# Shaping a minibinder for fission yeast protein C119.18

The starting design is a helical minibinder of 85 residues, and modelling cannot place it reliably on its target, the uncharacterized protein C119.18 from Schizosaccharomyces pombe.

Target sequence: MSSSVSEECTPAKKKYDACFNDWYANKFLKGDLHNRDCDELFAEYKSCLLKALKTKKIDPLLEAARKED

Starting design: PSREEVISMLKELISEIEEVQALIAKLKIDSNLKRAMALRKMIAEMLLKNIDEASPEQLQEIANIVKKWRAFTREVKRILEPKAQ

Here is the predicted structure of the unmutated complex.
């Protein structure tokens, strides 16, 4: 119930979220539409997430959805 | 929410994300936004394919998340559509 592969991805998610949120607020909303500052952090998070989603179970999918919030 | 309602919500979200993806492609945006939209669509599609496994509590959680993702998607759409009034 509480065990989740997404816990392993939490560090990568936190780094990606911080980068994305800063970029969104400080660049995207101000008209800078083409910045890719977060690419490496995204790649790390995506790789971890895809491993978790390979099981195709609802619990890891819902955990992933919560973290994208 | 019922399972059928959540299925409908997920389908609507996916359709709205696809509208934003089309705007991103039209504007030739290659950025963090493009990746964020693609990831959310992928997760939404996988949730839809596995929705039969969701408990009533999980259905409620999915509905809450979809509402937040739709709000974000609509905000992005508004920003990318310069004349949508």
């Amino acid at each position: 119930m509480s065990s989740s592969v997404s816990e392993e991805c939490t560090p990568a998610k936190k780094k990606y979220d911080a980068c994305f949120n800063d970029w969104y607020a400080n660049k995207f909303l101000k008209g800078d539409l083409h910045n890719r500052d977060c690419d490496e952090l995204f790649a790390e998070y995506k790789s971890c997430l895809l491993k978790a989603l390979k099981t195709k179970k609802i619990d890891p999918l819902l955990e992933a959805a919560r973290k994208e919030d | 929410p019922s399972r059928e309602e959540v299925i409908s919500m997920l389908k609507e979200l996916i359709s709205e994300i696809e509208e934003v993806q089309a705007l991103i492609a039209k504007l030739k945006i290659d950025s963090n936004l493009k990746r964020a939209m693609a990831l959310r669509k992928m997760i939404a599609e996988m949730l839809l394919k596995n929705i039969d496994e969701a408990s009533p509590e999980q259905l409620q959680e999915i509905a809450n998340i979809v509402k937040k993702w739709r709000a974000f998607t609509r905000e992005v759409k508004r920003i990318l559509e310069p004349k949508a009034q």

All structures and binding effects here are computed predictions, not measurements. Each mutant is made from, and compared with, the best design so far, called the template. Edits are always in the binder, and target residues are identified as such.

## The second helix and the loop before it

Problem: What do M46->L and L47->I do together in the second helix?

Solution: Predicted binding is unchanged, so the starting design remains the template. Both edits reshape hydrophobic side chains without changing their character, and the binder still has no clear placement.

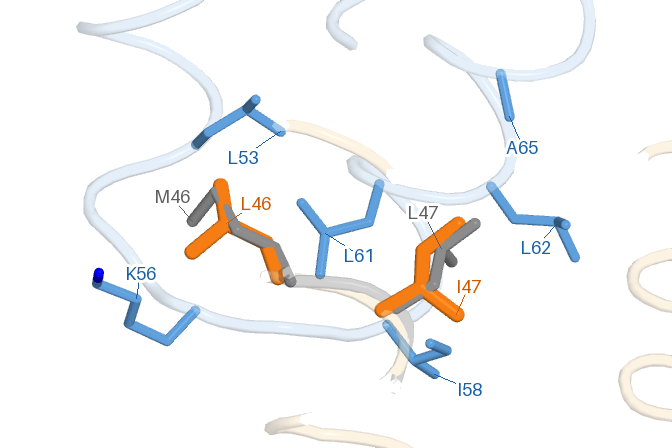
M46->L and L47->I near target L53, I58 and L61, with old side chains gray, new ones orange and target residues blue. Only one of the repeated predictions is pictured each time, with dashes for its possible hydrogen bonds; only those that persist from model to model count as bonds in the text.

Problem: What about N32->P, at the start of that helix?

Solution: The modelled interaction stays about the same. Proline restricts the backbone and often suits a helix's first turn, but no dependable complex emerges.

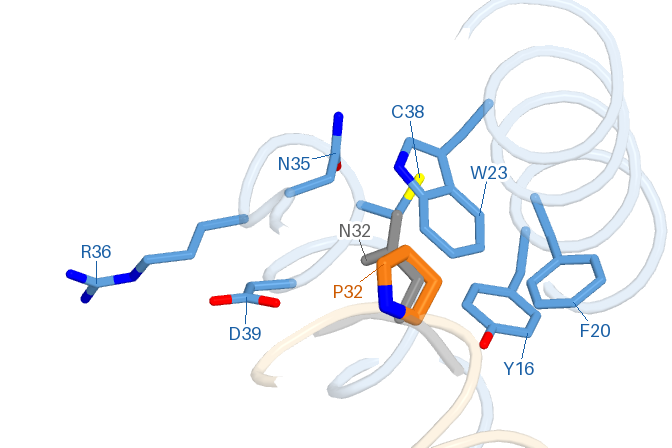
N32->P with target F20, W23 and N35.

Problem: How does I43->Y, in mid-helix, fare?

Solution: There is no predicted gain or loss. Tyrosine offers an aromatic ring and a hydroxyl, yet the binder's position remains uncertain.

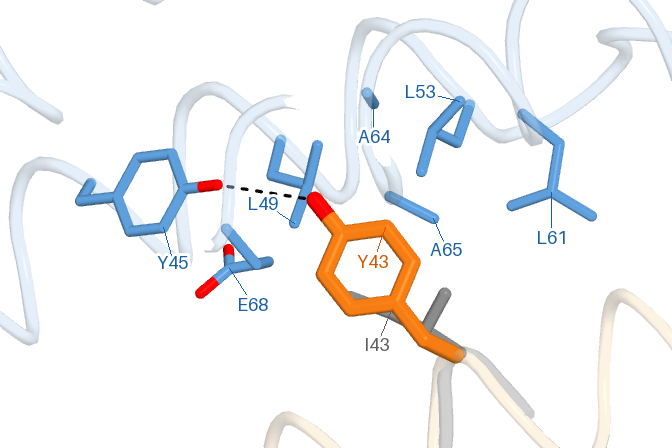
I43->Y with target Y45, L61 and A65.

Problem: What follows from N32->W?

Solution: This mutant is expected to be neither stronger nor weaker. Trading a small amide for a large indole leaves the docking unresolved.

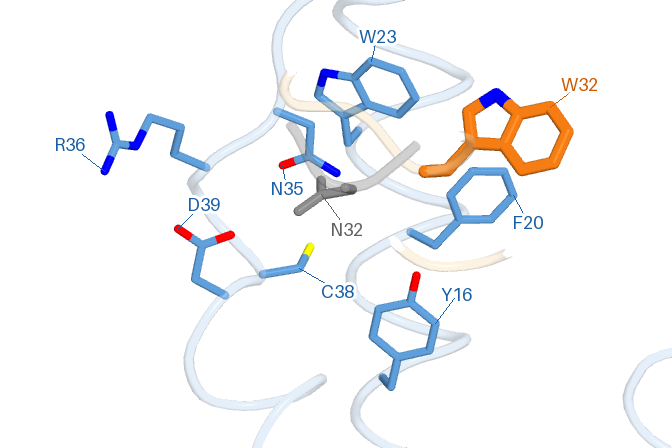
N32->W with target F20, W23 and C38.

Problem: What does S31->E do in the preceding loop?

Solution: Predicted binding is again unchanged. No partner for the new negative charge can be reliably identified, and the template stays as it is.

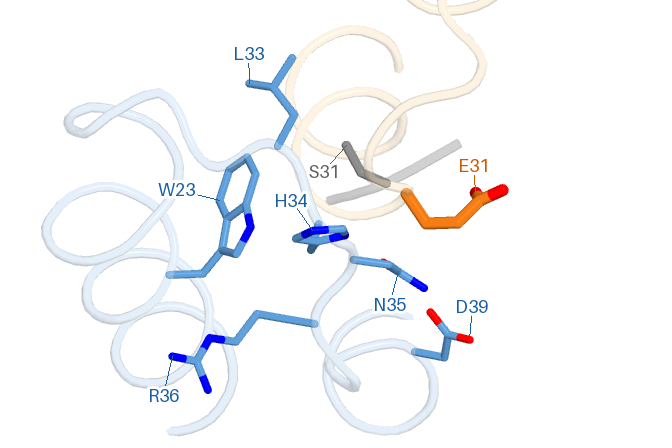
S31->E with target H34, N35 and R36.

## Along the second and third helices

Problem: What happens when L39->Y in the second helix accompanies Q58->A in the third?

Solution: Predicted binding is greatly improved, and this mutant becomes the template. The binder now has a defined position. Its Y39 nestles against target F42, Y45 and L49, with hydrogen bonds to target Y45 and the backbone of target A64. Tyrosine suits such a site, its ring covering hydrophobic surface while its hydroxyl reaches polar groups. Binder A58 only grazes target L62, making Y39 the likelier contributor, though this mutant cannot separate them.

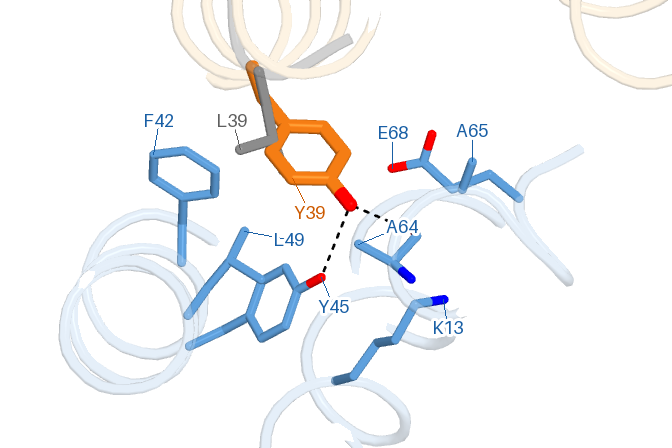
L39->Y with target F42, Y45, L49 and A64.

Problem: How does this template respond to N32->Y?

Solution: The predicted loss is large. Binder N32 lies against target W23, R36 and C38 and hydrogen bonds with target N35 and C38, largely through their backbone. With tyrosine, the binder can no longer be placed reliably. The ring probably cannot fit where the compact amide does.

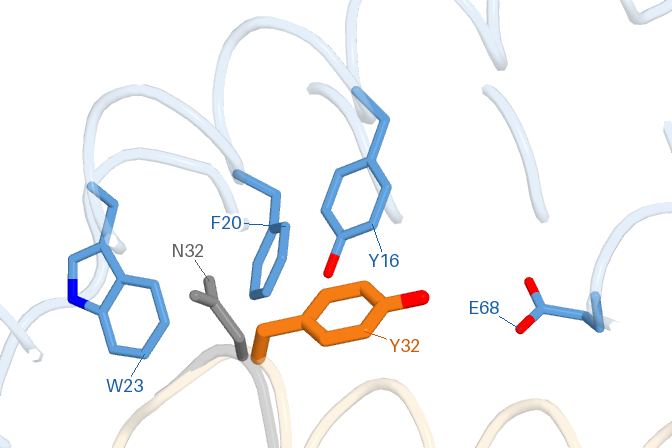
N32->Y with target Y16, F20 and W23, the old binder overlaid on the new pose.

Problem: What comes of pairing R40->N with M46->D?

Solution: The modelled interaction gets much weaker, and the docking becomes uncertain. Binder R40 has no consistent partner in the template, whereas M46 rests on target L53 and L61. Putting a charged aspartate against those leucines is the likely cost, although neither edit is tested alone.

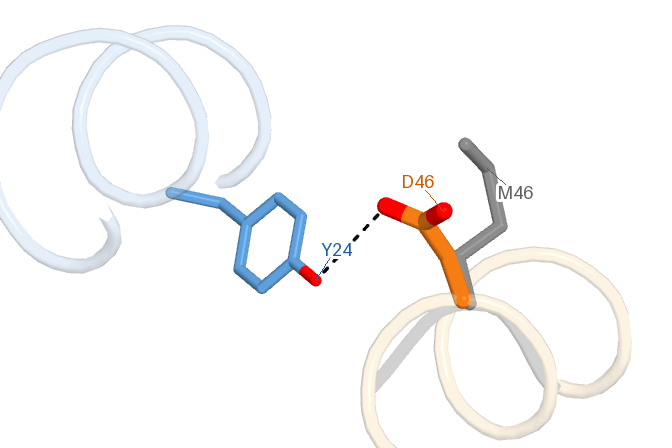
M46->D with target Y24, the old binder overlaid on the new pose.

Problem: What does L47->W do?

Solution: This mutant is expected to be a far weaker binder. The template's L47 meets target I58 and L61, while the tryptophan version has no settled position. Both side chains are hydrophobic, so size or shape is the probable obstacle.

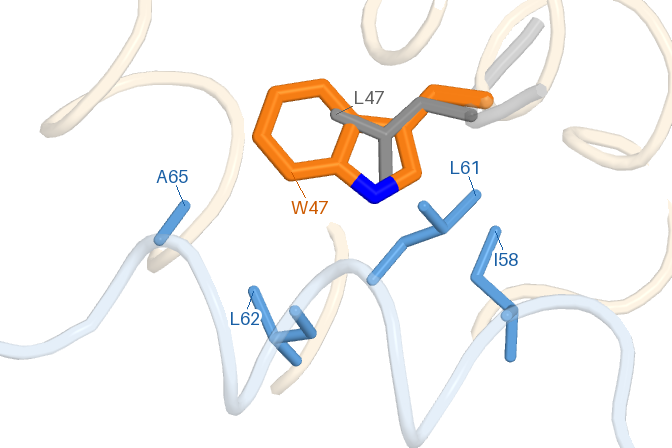
L47->W with target I58, L61 and L62.

Problem: How about N50->V, one turn further on?

Solution: Predicted binding is reduced. Binder N50 brushes target K56, I58 and L61, while valine settles against I58 alone. Other contacts shift both ways: binder N32 gains target F20 but loses a hydrogen bond to target N35, binder M42 leaves target L50, and binder R40 approaches the like-charged target K67. These shifts may outweigh the closer local fit.

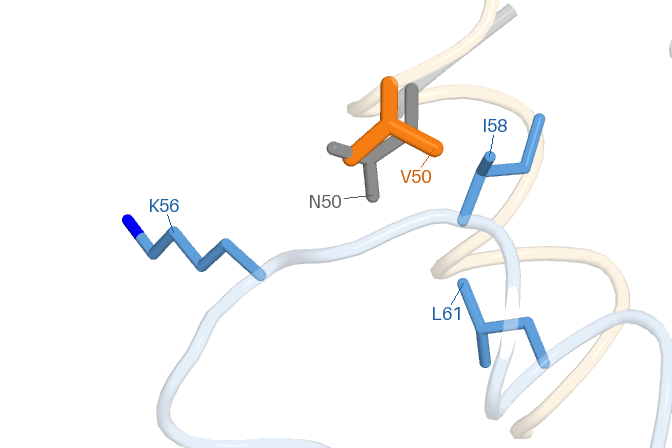
N50->V with target K56, I58 and L61.

Problem: What is the effect of N32->Q with Y39->L?

Solution: A large predicted loss follows, with no trustworthy placement. Glutamine may be too long for the hydrogen bonds to target N35 and C38, and leucine lacks the ring and hydroxyl that meet target Y45. Either edit, or both, could be responsible.

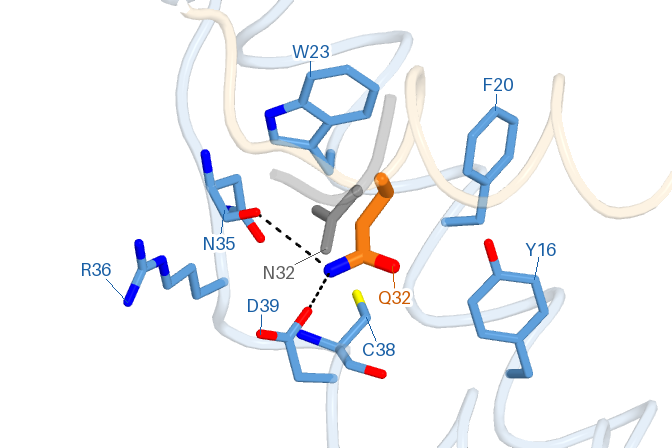
N32->Q with target W23, N35 and C38.

Problem: What does W69->S do in the third helix?

Solution: The modelled interaction gets stronger, and the edit joins the template. Binder W69 leans on target A65, whereas serine has no lasting target contact. Elsewhere, binder N32, N50 and K83 gain contact with target F20, L61 and L33, respectively, while binder L47, V76 and L80 lose target I58, F28 and L33. Removing bulk may let the helices resettle, but the contacts give no clear explanation.

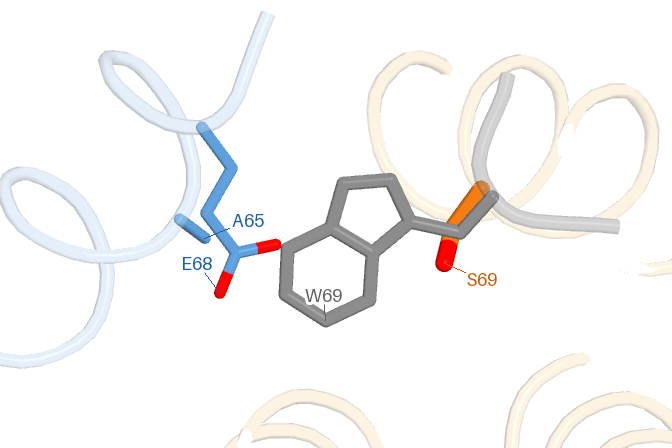
W69->S with target A65 and E68.

## The central patch and its polar borders

Problem: What happens with R35->L and L47->E together?

Solution: Predicted binding is sharply reduced, and the complex loses its defined arrangement. Binder R35, though near the like-charged target R36, forms a salt bridge with target D39 and touches target F42. Leucine cannot keep that bridge, and glutamate at 47 puts charge where leucine meets target L61. Both are plausible costs.

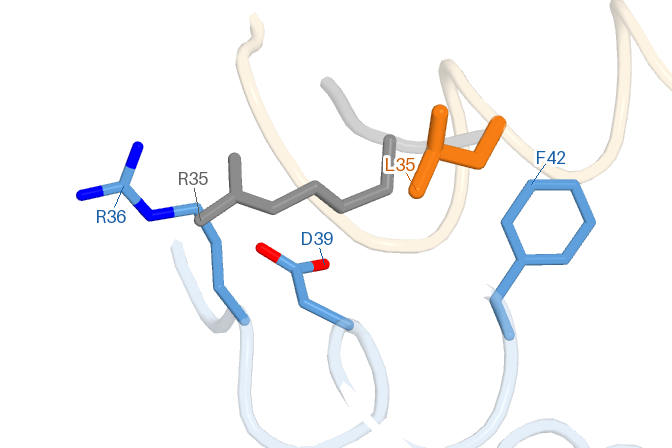
R35->L with target R36, D39 and F42.

Problem: How does Y39->M compare?

Solution: Predicted binding is essentially unchanged, so the template keeps Y39. Methionine gives up the hydrogen bond to target Y45, but still covers target F42, Y45 and L49 and also reaches K46. Filling this patch may matter more than the hydroxyl, although new contacts elsewhere, including a hydrogen bond from binder N32 to target D37, could compensate.

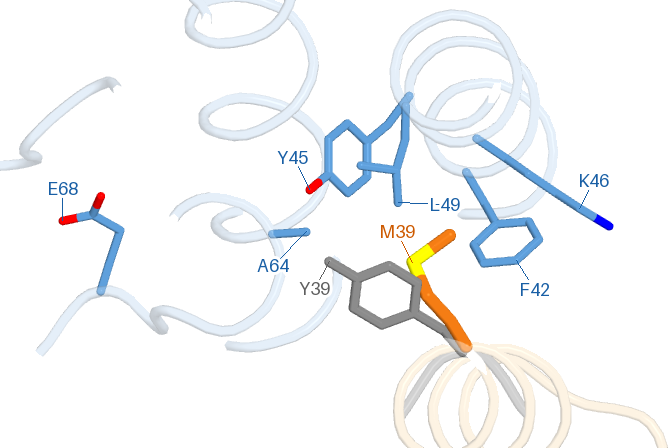
Y39->M with target F42, Y45, K46 and L49.

Problem: What does A58->Q, restoring the original residue, change?

Solution: The modelled interaction holds level, and A58 stays. Glutamine sits more fully against target L62 and hydrogen bonds to target D59, without a net benefit. This reversal suggests that L39->Y supplies the earlier large predicted gain.

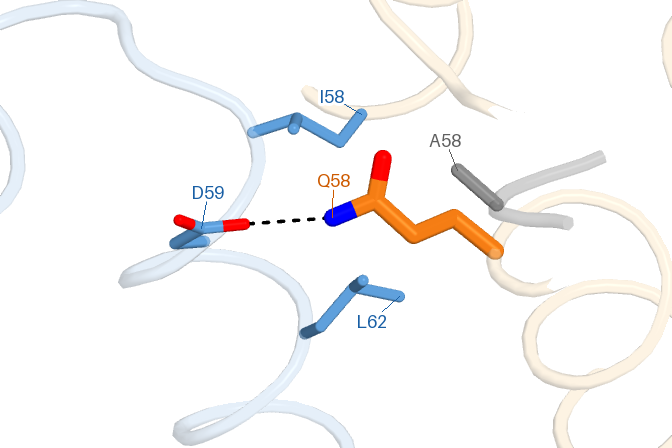
A58->Q with target I58, D59 and L62.

Problem: What do N32->P and R40->E do in combination?

Solution: The mutant is expected to be a weaker binder, despite a new salt bridge between binder E40 and target K67. Proline still touches target F20 and W23, but position 32 loses its hydrogen bonds to target N35 and C38. The neighboring loop also changes partners, with binder D30 losing its salt bridge to target R36. Proline lacks both a side-chain amide and a backbone NH, a plausible cause that this pair cannot isolate.

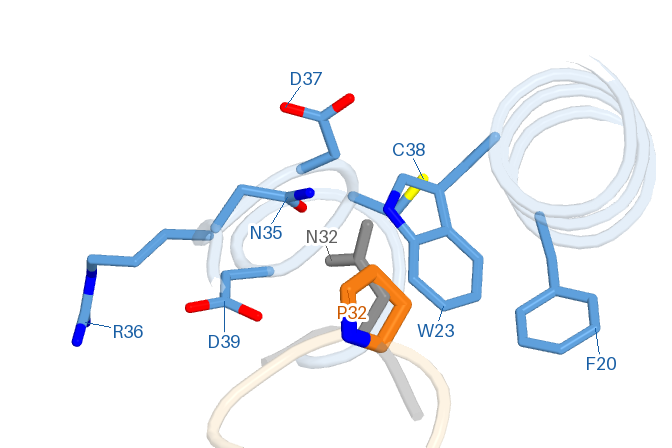
N32->P with target F20, W23, N35 and D37.

## Around the target's aromatic residues

Problem: What does I79->V do in the third helix?

Solution: There is a slight predicted gain, and V79 enters the template. Valine is a carbon smaller but keeps the contact with target F28, while binder L47 regains target I58. A subtle change in seating may account for the difference.

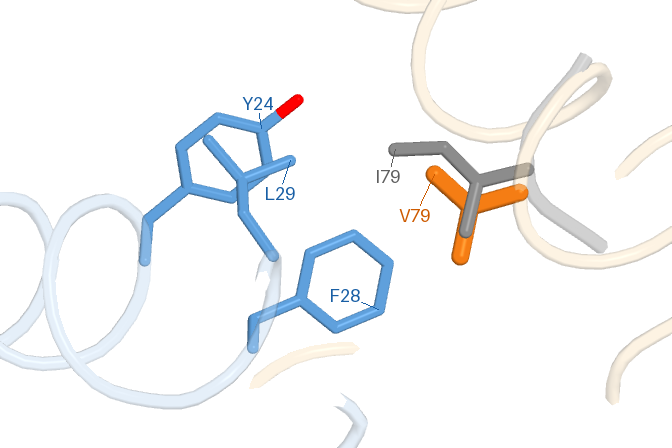
I79->V with target Y24, F28 and L29.

Problem: How does Y39->L fare alongside L47->Y?

Solution: The modelled interaction gets far weaker. Binder L39 still meets target F42, Y45 and L49, but the hydrogen bonds to target Y45 and A64 disappear. Binder Y47 keeps target I58 and L61 and adds L62, while binder I43 and N50 lose target A65 and L61. A poorer fit at 39, crowding at 47, or both may be at work.

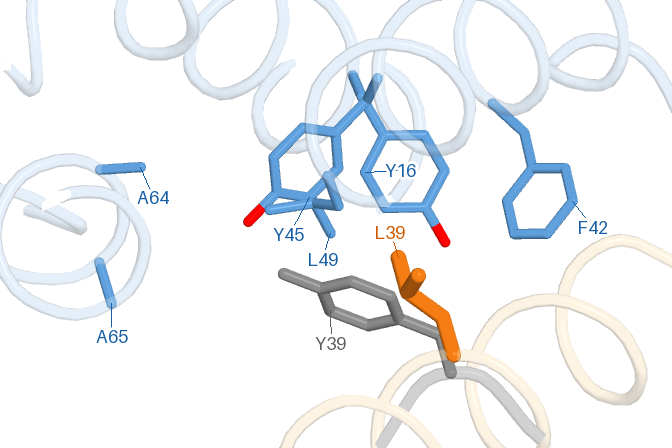
Y39->L with target F42, Y45, L49 and A64.

Problem: What results from A36->I with F72->M?

Solution: Predicted binding is reduced, and neither edit is kept. Binder I36 retains target F20 and adds Y16, and binder M72 touches target F20 and Y24 as phenylalanine does. However, binder S31, N32 and L80 lose contact with target N35, F20 and F28, respectively. Extra bulk at 36 may displace its neighbors, or methionine may match the aromatic surface less well.

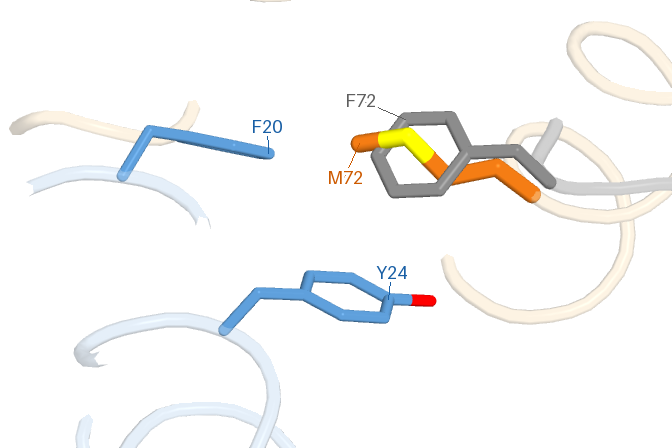
F72->M with target F20 and Y24.

## The whole interface

The best design overall is the I79->V mutant, which also carries L39->Y, Q58->A and W69->S. Its predicted binding is greatly improved over the start, though confidence in the modelled interface is moderate.

Final design: PSREEVISMLKELISEIEEVQALIAKLKIDSNLKRAMAYRKMIAEMLLKNIDEASPEALQEIANIVKKSRAFTREVKRVLEPKAQ

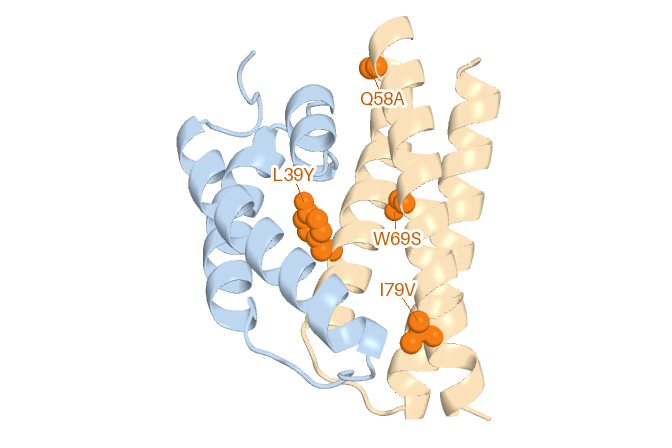
The final complex, with the target pale blue, the binder pale orange and side chains that differ from the start as orange spheres.

The predictions favor a second helix anchored at binder positions 32 and 39. Position 39 wants tyrosine, or comparably methionine, against target F42, Y45 and L49. Position 32 is best served by a compact asparagine that hydrogen bonds with target N35 and C38. Between them, binder R35 pairs with target D39, and further along, binder M46 and L47 offer medium-sized hydrophobic side chains to target L53, I58 and L61.

On the third helix, binder F72, V76, V79 and L80 cover target F20, Y24 and F28. The predictions prefer serine to tryptophan at 69 and, slightly, valine to isoleucine at 79.

They disfavor large rings at binder positions 32 and 47, and valine at 50. Paired edits add less certain warnings against acidic residues at 46 and 47, leucine at 35 or 39, proline or glutamine at 32, and isoleucine at 36 with methionine at 72.